# Sequence changes in a 65-residue minibinder against a DUF4251 domain-containing protein

The target is a DUF4251 domain-containing protein from Capnocytophaga.

Target sequence: MKKNILKLFLLLTFTAIISQKIHSQEIDVVNRSGSLIVLPTFNNIMLAFTDENFVYNIMSKYNYSQKEGFLVARSDDYYAIKTSSNKLLFRCLPIDKVFFALALKDYQRYVSPSPEEYEGEDGVTYVFERKTNGMILSITLIINKLGGDIFVTINKDI

Starting binder, the first parent sequence: MSKEDFLKELDKLVKKYEEAKKKAKGNPLKFLNYYFDLLEETQNLFMKYRDSVSKEDMSLLFKFF

Backbone model:
């Protein structure tokens, strides 16, 4: 019960600060070659942390399956998701410009308009961070030639 | 906190990622599980040194991804 109350408190705090209402249980998806792919939108990030039915819904409605502890899109391991109480990972192994463009735009809008940028040999890393109510929400968006990762952590601000 | 301290802690983390690569034996999802387990340590290292080291040095933290 304490973890569920904390998740609700964090969700309400973040959405209130960014003037975003908690929406319905609808998960943002896109059709890619006949598969429905869960998008890394800010709304889906919030649902992943706060909706106890998130995993059940994407498996039952969008045919994601579990492989090696990850949720993977049907017949396409390129789109994988893993979540825990304070961590979330989206992976898109082949480059999907729509996937990453939506993520970048959404995170600039709701988390930080001026993310820190770190350039590497094969790509770029963006770090979006927002501090509120003693917590730090951090989103790291890593884009390279092969594809990329989005990882989210929620930690106490000490 | 210094660049030397950061590089020392970074080296320990890089070794954990290299070990994870070996344990995964070319299975990308197995590697991704180890990677997921290390995300918190990676973020903690970032947060600990973000104000103490240059962007160039900090970018080394993200080379493994």
């Amino acid at each position: 019960m304490k973890k569920n109350i904390l998740k609700l408190f964090l969700l309400l705090t973040f959405t209130a600060i960014i003037s975003q209402k908690i929406h319905s249980q609808e998960i943002d998806v896109v059709n890619r070659s006949g598969s429905l792919i869960v998008l890394p939108t800010f709304n889906n990030i919030m649902l992943a942390f706060t909706d106890e039915n998130f995993v059940y819904n994407i498996m039952s409605k969008y045919n994601y399956s579990q492989k090696e502890g990850f949720l993977v899109a049907r017949s396409d391991d390129y789109y994988a998701i893993k979540t825990s109480s304070n961590k979330l990972l989206f992976r898109c192994l082949p480059i999907d410009k729509v996937f990453f463009a939506l993520a970048l735009k959404d995170y600039q809008r709701y988390v930080s308009p001026s993310p820190e940028e770190y350039e590497g040999e094969d790509g770029v890393t963006y770090v979006f961070e927002r501090k509120t109510n003693g917590m730090i929400l951090s989103i790291t968006l890593i884009i390279n030639k092969l594809g990329g990762d989005i990882f989210v952590t929620i930690n106490k601000d000490i | 906190m210094s660049k030397e301290d950061f590089l020392k802690e970074l080296d320990k983390l890089v070794k954990k990622y290299e070990e994870a690569k070996k344990k995964a034996k070319g299975n990308p999802l197995k590697f991704l599980n180890y990677y997921f387990d290390l995300l918190e340590e990676t973020q903690n290292l970032f947060m600990k040194y973000r104000d103490s080291v240059s962007k160039e040095d900090m970018s080394l933290l993200f080379k493994f991804f």

All structures and outcomes below are computed, not measured, and no effect described here has been tested in an experiment.

Round 1. The change is Leu39Phe/Gln43Tyr/Val53Phe. In the parent sequence, Leu39 and Gln43 sit on the binder's second helix: Leu39 lies against target Lys87 and Phe151, and Gln43 hydrogen-bonds to target Ser138. Val53, in a loop, has no steady contact. Assessed with Leu39Phe/Gln43Tyr/Val53Phe, the binder is predicted to underperform the parent sequence, which is kept. Phe39 now rests on target Thr140 and Phe151 but leaves Lys87, while Tyr43 keeps Ser138 and adds a hydrogen bond to Glu129. Binder Phe36 also loses its backbone hydrogen bond to Lys87. The gains at Tyr43 do not explain the decline; the weaker hold on Lys87 may contribute.

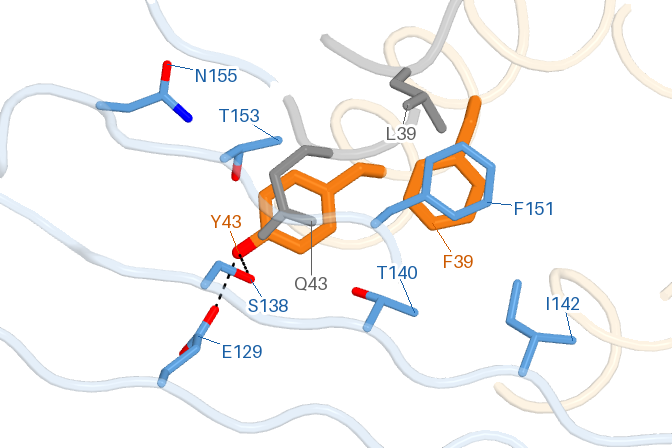
Close-up of Leu39Phe and Gln43Tyr, with the old side chains in gray, the new ones in orange and target residues, including Glu129, Ser138, Thr140 and Phe151, in blue. Only one of the repeated predictions is pictured each time, with dashes for its possible hydrogen bonds; the text counts only contacts that most of the models share.

Round 2. The change is Leu39Ser/Met58Tyr/Phe62Tyr. Leu39 touches target Lys87 and Phe151 as before. Met58 and Phe62 are on the third helix, where both lie against target Tyr118 and Phe62 also reaches Thr125. Under the Leu39Ser/Met58Tyr/Phe62Tyr variant, interaction with the target is predicted to be strongly disfavoured, and the parent sequence stands. The model settles on no reliable placement, so there are no new contacts to read. Putting small, polar serine in place of a greasy leucine is a plausible cause, but the three changes cannot be separated.

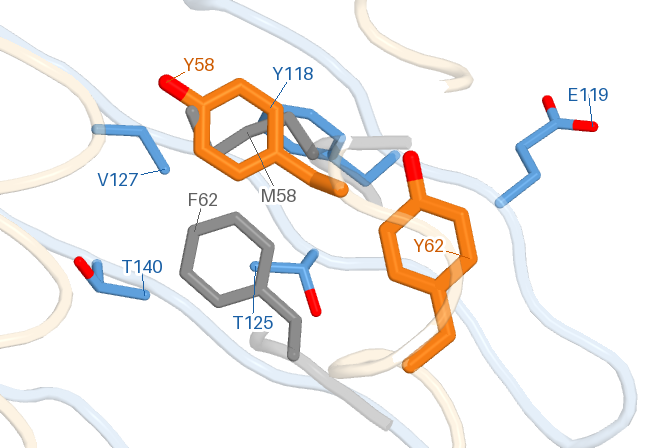
Close-up of Met58Tyr and Phe62Tyr, with target residues Tyr118, Glu119, Thr125, Val127 and Thr140.

Round 3. The change is Asn27Ser, alone. Asn27 is in the loop leading into the second helix and only grazes target Glu68. What happens to binding with Asn27Ser is that it is predicted to go up, by a plain margin, and the variant becomes the parent sequence. Ser27 forms a hydrogen bond to Glu68. A small polar side chain probably suits this acidic neighbour.

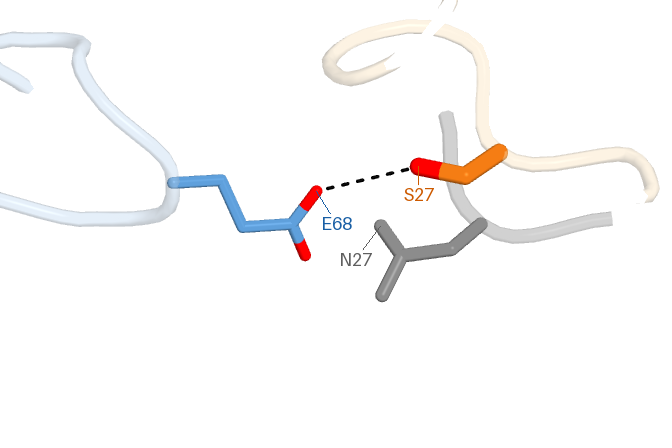
Close-up of Asn27Ser, with target residue Glu68.

Round 4. The change is Leu32Gly, alone. Leu32, on the second helix, is in contact with target Phe70, Leu89, Arg91, Asp149 and Phe151. Status of Leu32Gly: predicted affinity much diminished versus the parent sequence, which is retained. Gly32 makes only marginal contact with Phe70 and Arg91. Around it, binder Tyr35 moves from Phe151 to Asp149, and Phe36 loses its backbone hydrogen bond to Lys87. In this sequence, the likely reason is the loss of a hydrophobic side chain from a largely hydrophobic patch.

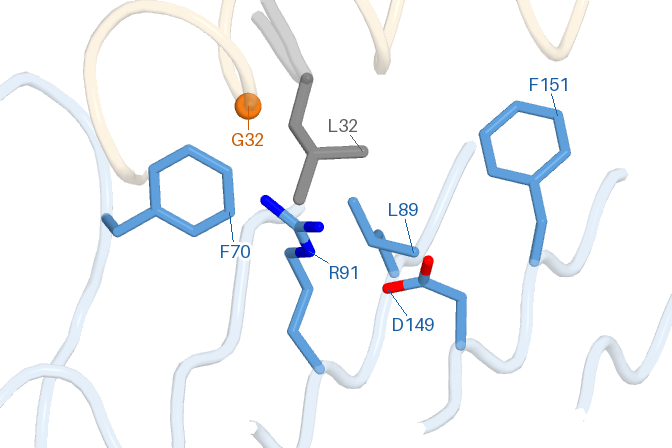
Close-up of Leu32Gly, with target residues Phe70, Leu89, Arg91, Asp149 and Phe151.

Round 5. The change is Phe36Leu, alone. Phe36, on the second helix, nestles among target Lys82, Thr83, Ser84, Lys87, Leu88 and Leu89, and its backbone hydrogen-bonds to Lys87. Assessed with Phe36Leu, the binder is predicted to underperform the parent sequence by a large margin, so the parent does not change. Leu36 touches only Lys82, Leu89 and Phe151, and the backbone bond is gone. Leucine is smaller and has no aromatic ring, so it probably cannot fill the same space.

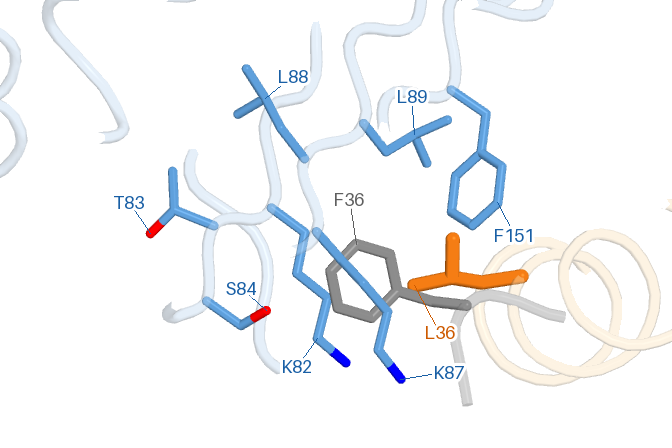
Close-up of Phe36Leu, with target residues Lys82, Thr83, Ser84, Lys87, Leu88, Leu89 and Phe151.

Round 6. The change is Met58Ile/Phe64Ile/Phe65Leu. Met58 lies against target Tyr118. Phe64, near the binder's end, has no steady contact, while its neighbour Phe65 meets Ile142 and Phe151 and makes a backbone hydrogen bond to Asn144. Under the Met58Ile/Phe64Ile/Phe65Leu variant, interaction with the target is predicted to be essentially unaffected, and the parent sequence is kept. Ile58 still covers Tyr118, and Leu65 keeps Ile142 but not Phe151 or Asn144. All three replacements remain hydrophobic, which may be why so little changes.

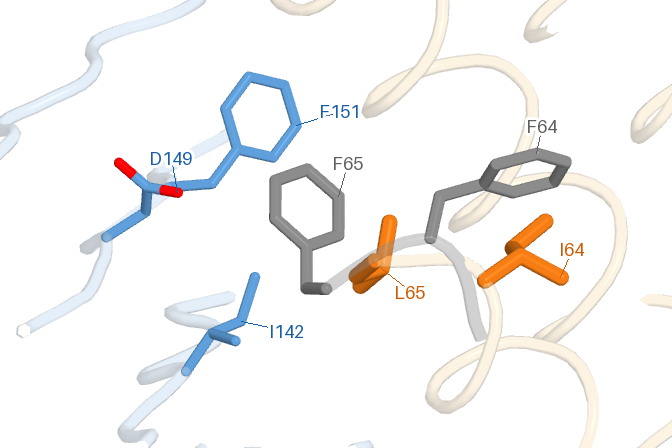
Close-up of Phe64Ile and Phe65Leu, with target residues Ile142, Asp149 and Phe151.

Round 7. The change is Leu29Glu/Leu32Phe/Ser59Asn. On the second helix, Leu29 touches target Glu68, Phe70 and Asp77, and Leu32 covers Phe70, Leu89, Arg91, Asp149 and Phe151. Ser59, on the third helix, brushes Tyr118 and Glu119. What happens to binding with Leu29Glu/Leu32Phe/Ser59Asn is that it is predicted to go down sharply; the parent sequence remains. The whole binder shifts on the target. Glu29 is left with slight contact to Leu93, Phe32 moves to Arg91, Gly147 and Asp149, and Asn59 gains a hydrogen bond to the backbone of Glu119. A negative charge at position 29, previously close to Glu68 and Asp77, is a plausible cause, though not an isolated one.

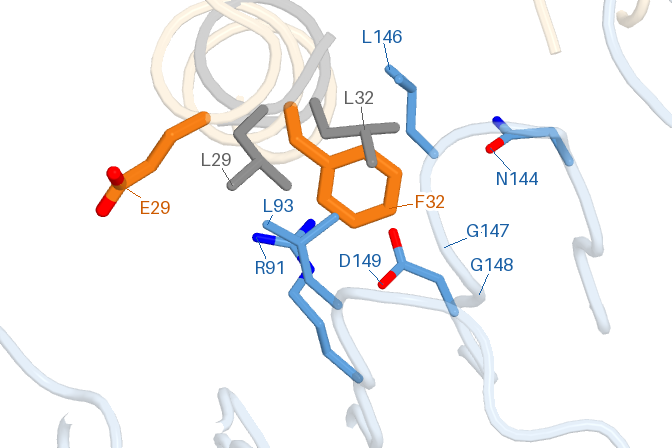
Close-up of Leu29Glu and Leu32Phe, with the old binder laid onto the new pose and target residues including Arg91, Leu93, Gly147 and Asp149.

Round 8. The change is Lys55Glu, alone. Lys55, on the third helix, lies against target Tyr118 and hydrogen-bonds to the backbone of Glu117. Status of Lys55Glu: predicted affinity greatly diminished versus the parent sequence, which carries on. Glu55 retains only a faint contact with Tyr118. The target is acidic here, with Glu116, Glu117 and Glu119 in a row around that tyrosine, so reversing the binder's charge probably replaces attraction with repulsion.

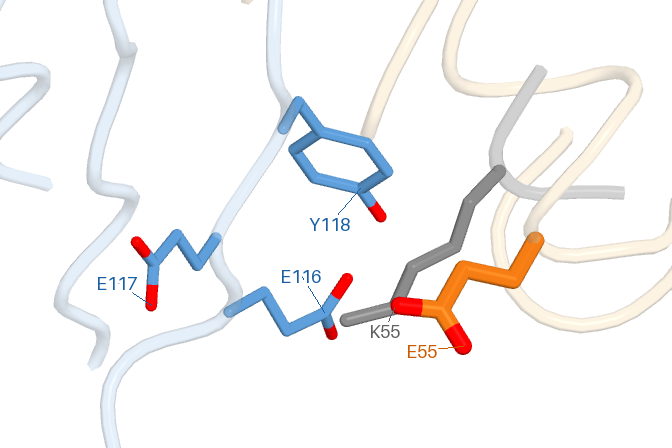
Close-up of Lys55Glu, with target residues Glu116, Glu117 and Tyr118.

Round 9. The change is Lys30Glu/Tyr35Phe/Glu40Arg, all on the second helix. Lys30 skims target Glu68, Tyr35 rests on Phe151, and Glu40 forms a salt bridge with Lys87 and a hydrogen bond to Asn86. Assessed with Lys30Glu/Tyr35Phe/Glu40Arg, the binder is predicted to fall far short of the parent sequence, which is retained. Glu30 places like charge near Glu68, Phe35 stays on Phe151, and Arg40 gives up Lys87 for a hydrogen bond to Asn155. The two charge reversals are the likelier source of the loss, but their shares are unknown.

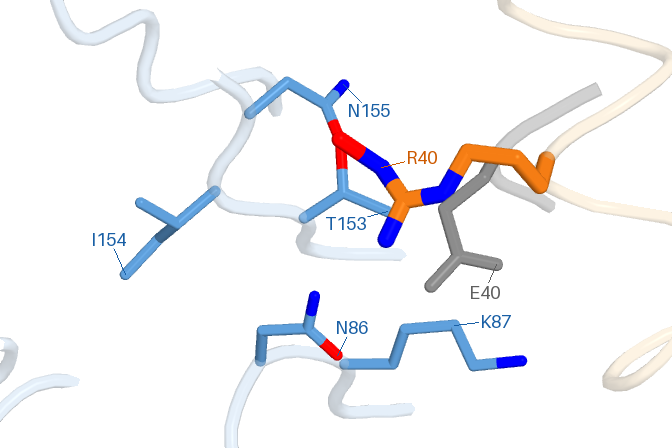
Close-up of Glu40Arg, with target residues Asn86, Lys87, Thr153, Ile154 and Asn155.

Round 10. The change is Phe46Tyr/Met58Ile/Phe62Tyr. Phe46, on the second helix, lies against target Tyr118 and Val127. On the third helix, Met58 covers Tyr118, and Phe62 touches Tyr118 and Thr125. Under the Phe46Tyr/Met58Ile/Phe62Tyr variant, interaction with the target is predicted to be favoured, plainly so, and this becomes the parent sequence. Tyr46 keeps both neighbours and adds a hydrogen bond to Tyr118, Ile58 stays on Tyr118, and Tyr62 moves to Thr125, Thr140 and Ile142. Tyrosine keeps an aromatic ring while adding polarity, which may suit this mixed surface, but no single change can be credited.

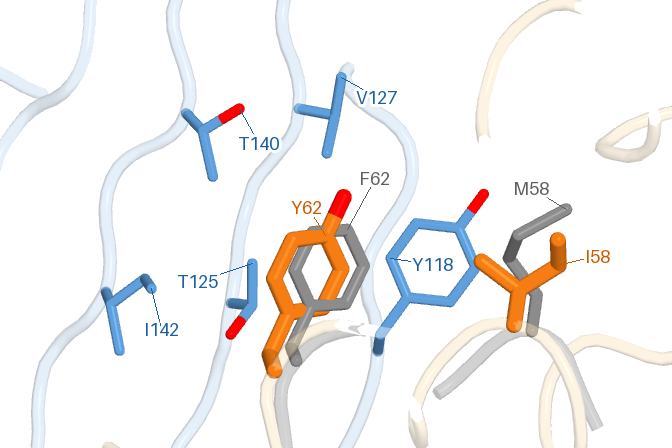
Close-up of Met58Ile and Phe62Tyr, with target residues Tyr118, Thr125, Val127, Thr140 and Ile142.

Round 11. The change is Lys30Val, alone. Lys30 lies along target Glu68. What happens to binding with Lys30Val is that it is predicted to go down, clearly though not drastically, and the parent sequence is unchanged. Val30 hardly meets Glu68, while Tyr35 turns from Phe151 to Asp149. Loss of a positive charge beside an acidic residue is the probable reason.

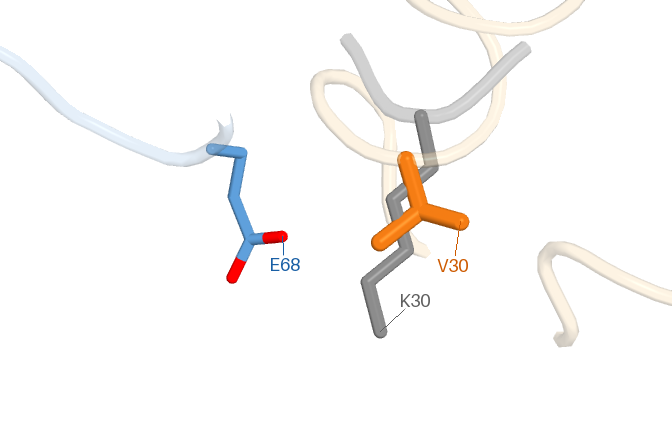
Close-up of Lys30Val, with target residue Glu68.

Round 12. The change is Pro28Asp/Leu32Gly/Asp51Asn. Pro28, at the start of the second helix, slightly touches target Arg91. Leu32 again covers Phe70, Leu89, Arg91, Asp149 and Phe151, and Asp51, in a loop, has no steady contact. Status of Pro28Asp/Leu32Gly/Asp51Asn: predicted affinity heavily diminished versus the parent sequence, which is kept. Asp28 rests on Leu93 and makes a backbone hydrogen bond to Arg91, but Gly32 leaves only traces of the old leucine contacts. That hydrophobic loss probably matters here as in round 4, although the grouping prevents a firm assignment.

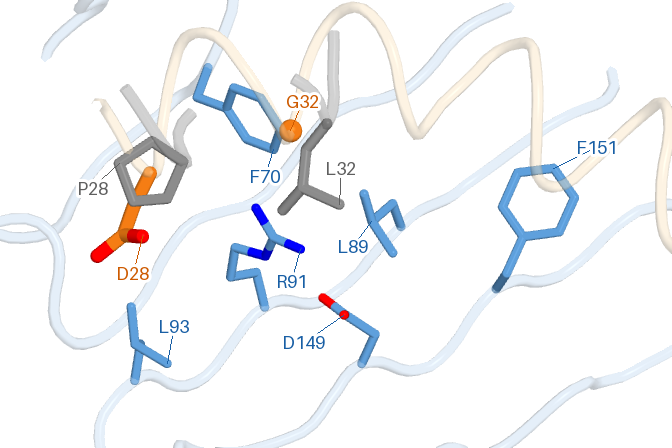
Close-up of Pro28Asp and Leu32Gly, with target residues Phe70, Leu89, Arg91, Leu93, Asp149 and Phe151.

Round 13. The change is Phe36Leu/Tyr46Phe/Tyr62Ser. Phe36 fills the space around target Lys82, Lys87, Leu88 and Leu89. Tyr46 contacts Tyr118 and Val127, with a hydrogen bond to the former, and Tyr62 touches Thr125, Thr140 and Ile142. Assessed with Phe36Leu/Tyr46Phe/Tyr62Ser, the binder is predicted to perform far worse than the parent sequence, which stays in place. The model offers no trustworthy arrangement, so new contacts cannot be described. The loss of aromatic bulk at positions 36 and 62 fits the result, without showing which matters more.

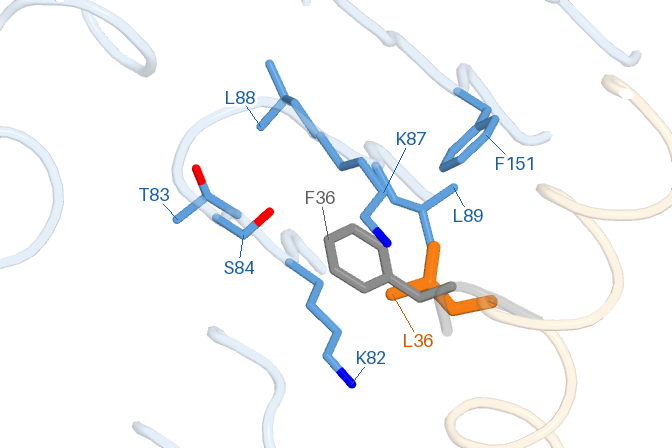
Close-up of Phe36Leu, with target residues Lys82, Thr83, Ser84, Lys87, Leu88, Leu89 and Phe151.

Round 14. The change is Leu32Gly/Tyr35Met/Gln43Arg, all on the second helix. Leu32 holds its hydrophobic patch, Tyr35 rests on target Phe151, and Gln43 hydrogen-bonds to Ser138. Under the Leu32Gly/Tyr35Met/Gln43Arg variant, interaction with the target is predicted to be favoured, again plainly, and the variant becomes the parent sequence. Gly32 and Met35 make only light contacts, and Phe36 gains Phe151 but loses its backbone hydrogen bond to Lys87. Arg43 keeps Ser138 and adds a salt bridge with Glu129. That pairing of opposite charges is the most evident gain, though the grouping leaves its share unproven.

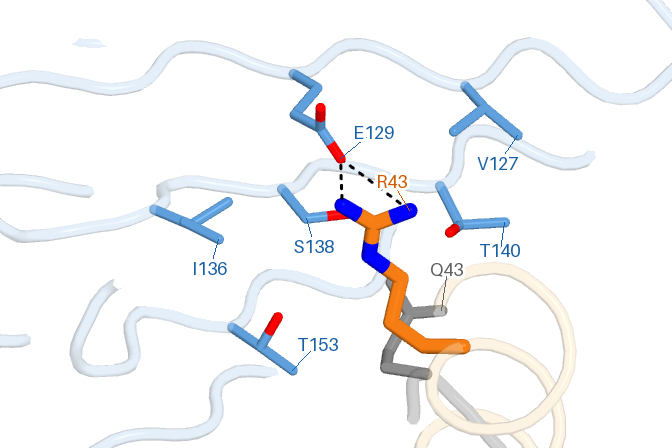
Close-up of Gln43Arg, with target residues Val127, Glu129, Ile136, Ser138, Thr140 and Thr153.

Round 15. The change is Tyr46Phe/Ile58Val/Phe64Ile. Tyr46 and Ile58 both lie against target Tyr118, and Phe64 lightly touches Glu121. What happens to binding with Tyr46Phe/Ile58Val/Phe64Ile is that it is predicted to stay about level, and the parent sequence is retained. Phe46 and Val58 each keep a slight contact with Tyr118, and Ile64 has none that lasts. The replacements are similar in character to the originals, which may explain the small effect.

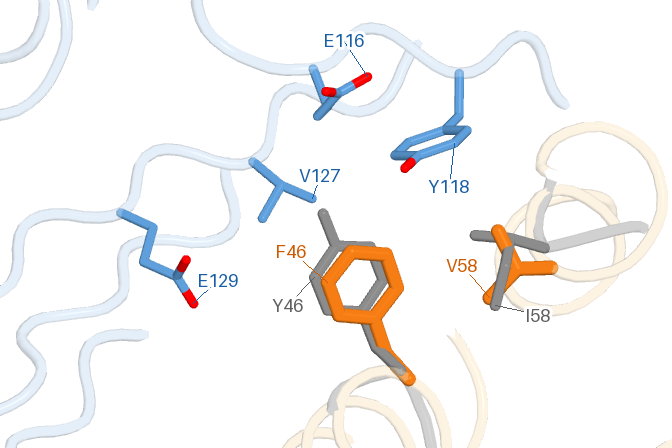
Close-up of Tyr46Phe and Ile58Val, with target residues Glu116, Tyr118, Val127 and Glu129.

Round 16. The change is Gly32Asn/Phe36Ala/Phe65Lys. Gly32 just reaches target Phe70, Leu89 and Arg91. Phe36 covers Lys82, Thr83, Lys87, Leu88, Leu89 and Phe151. Phe65 touches Ile142 and pairs through its backbone with Glu121 and Asp122. Status of Gly32Asn/Phe36Ala/Phe65Lys: predicted affinity far below that of the parent sequence, which is kept. Asn32 gains a hydrogen bond to Arg91, and Lys65 stays on Ile142, but Ala36 touches only Phe70. The missing aromatic bulk at position 36 is the likeliest reason, with the other changes not excluded.

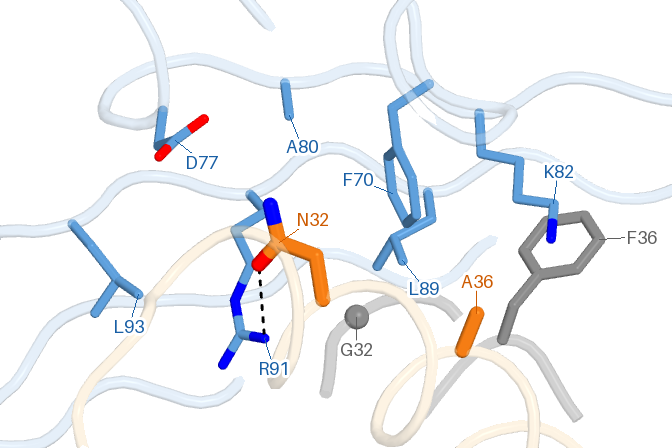
Close-up of Gly32Asn and Phe36Ala, with target residues including Phe70, Lys82, Leu89, Arg91 and Leu93.

Round 17. The change is Glu40Gln/Lys55Arg/Ile58Glu. Glu40 forms a salt bridge with target Lys87 and also touches Phe151. Lys55 forms one with Glu116 and lies against Tyr118, which Ile58 covers too. Assessed with Glu40Gln/Lys55Arg/Ile58Glu, the binder is predicted to underperform the parent sequence, by a plain margin, and the parent is not replaced. Gln40 still touches Lys87 but without the salt bridge, Arg55 keeps Glu116 and adds a hydrogen bond to the backbone of Glu117, and Glu58 has little hold on Tyr118. A negative charge at 58, close to the target's acidic stretch, may be the main fault, but the changes are not separated.

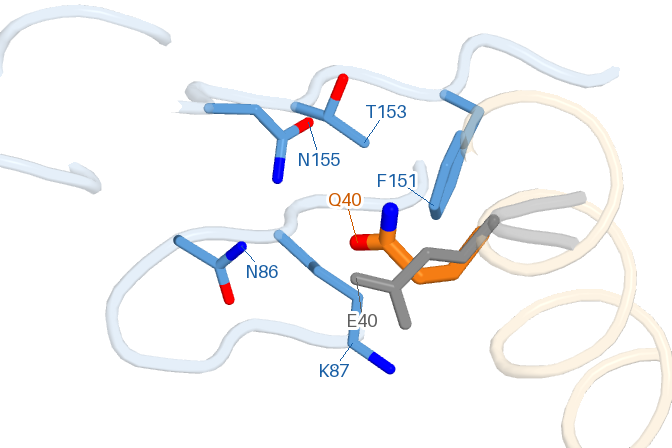
Close-up of Glu40Gln, with target residues Asn86, Lys87, Phe151, Thr153 and Asn155.

The best design overall is the parent sequence set in round 14. It carries Asn27Ser, Leu32Gly, Tyr35Met, Gln43Arg, Phe46Tyr, Met58Ile and Phe62Tyr, and is predicted to be far better than the starting binder.

Best design: MSKEDFLKELDKLVKKYEEAKKKAKGSPLKFGNYMFDLLEETRNLYMKYRDSVSKEDISLLYKFF

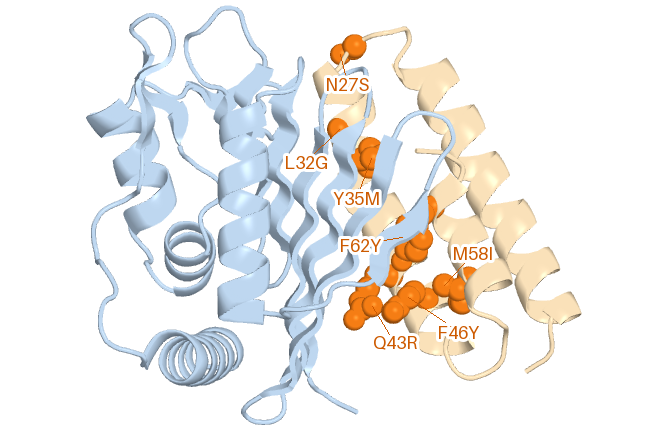
The whole final complex, with the target in pale blue, the binder in pale orange and the side chains that differ from the start as orange spheres.

What this target wants from a binder, as far as the predictions go, is a second helix with a large aromatic anchor and well-placed charges, backed by a third helix that covers Tyr118. Position 36 is the clearest case. Phenylalanine fills the space between Lys82, Lys87, Leu88, Leu89 and Phe151, and every smaller replacement, including leucine alone, is predicted to be far worse.

Charge should complement the target. Position 55 favors a positive side chain facing Glu116 and Glu117, since glutamate alone is strongly disfavoured. Position 30 favors lysine near Glu68. Glutamate at 40, paired with Lys87, and arginine at 43, paired with Glu129, look favorable, but both were judged only in combination. Serine at 27 helps as a single change, yet its hydrogen bond to Glu68 comes and goes between models.

Hydrophobic contact matters at 29, which lies near Phe70, and at 39, near Phe151; polar replacements at either appear only in groups that fare far worse. Position 58 accepts methionine, isoleucine or valine against Tyr118, while glutamate appears in a losing group. Positions 46 and 62 suit aromatic residues, but the extra hydrogen bond from Tyr46 does not seem essential, because phenylalanine there is part of a neutral group.

Position 32 calls for caution. Glycine is strongly disfavoured alone, yet belongs to the best design alongside Met35 and Arg43, so its effect depends on its surroundings. The predictions therefore favor keeping Phe36 and the charge pairs, avoiding negative charge near Glu68 and Glu116 to Glu119, and testing grouped changes singly before trusting any one of them.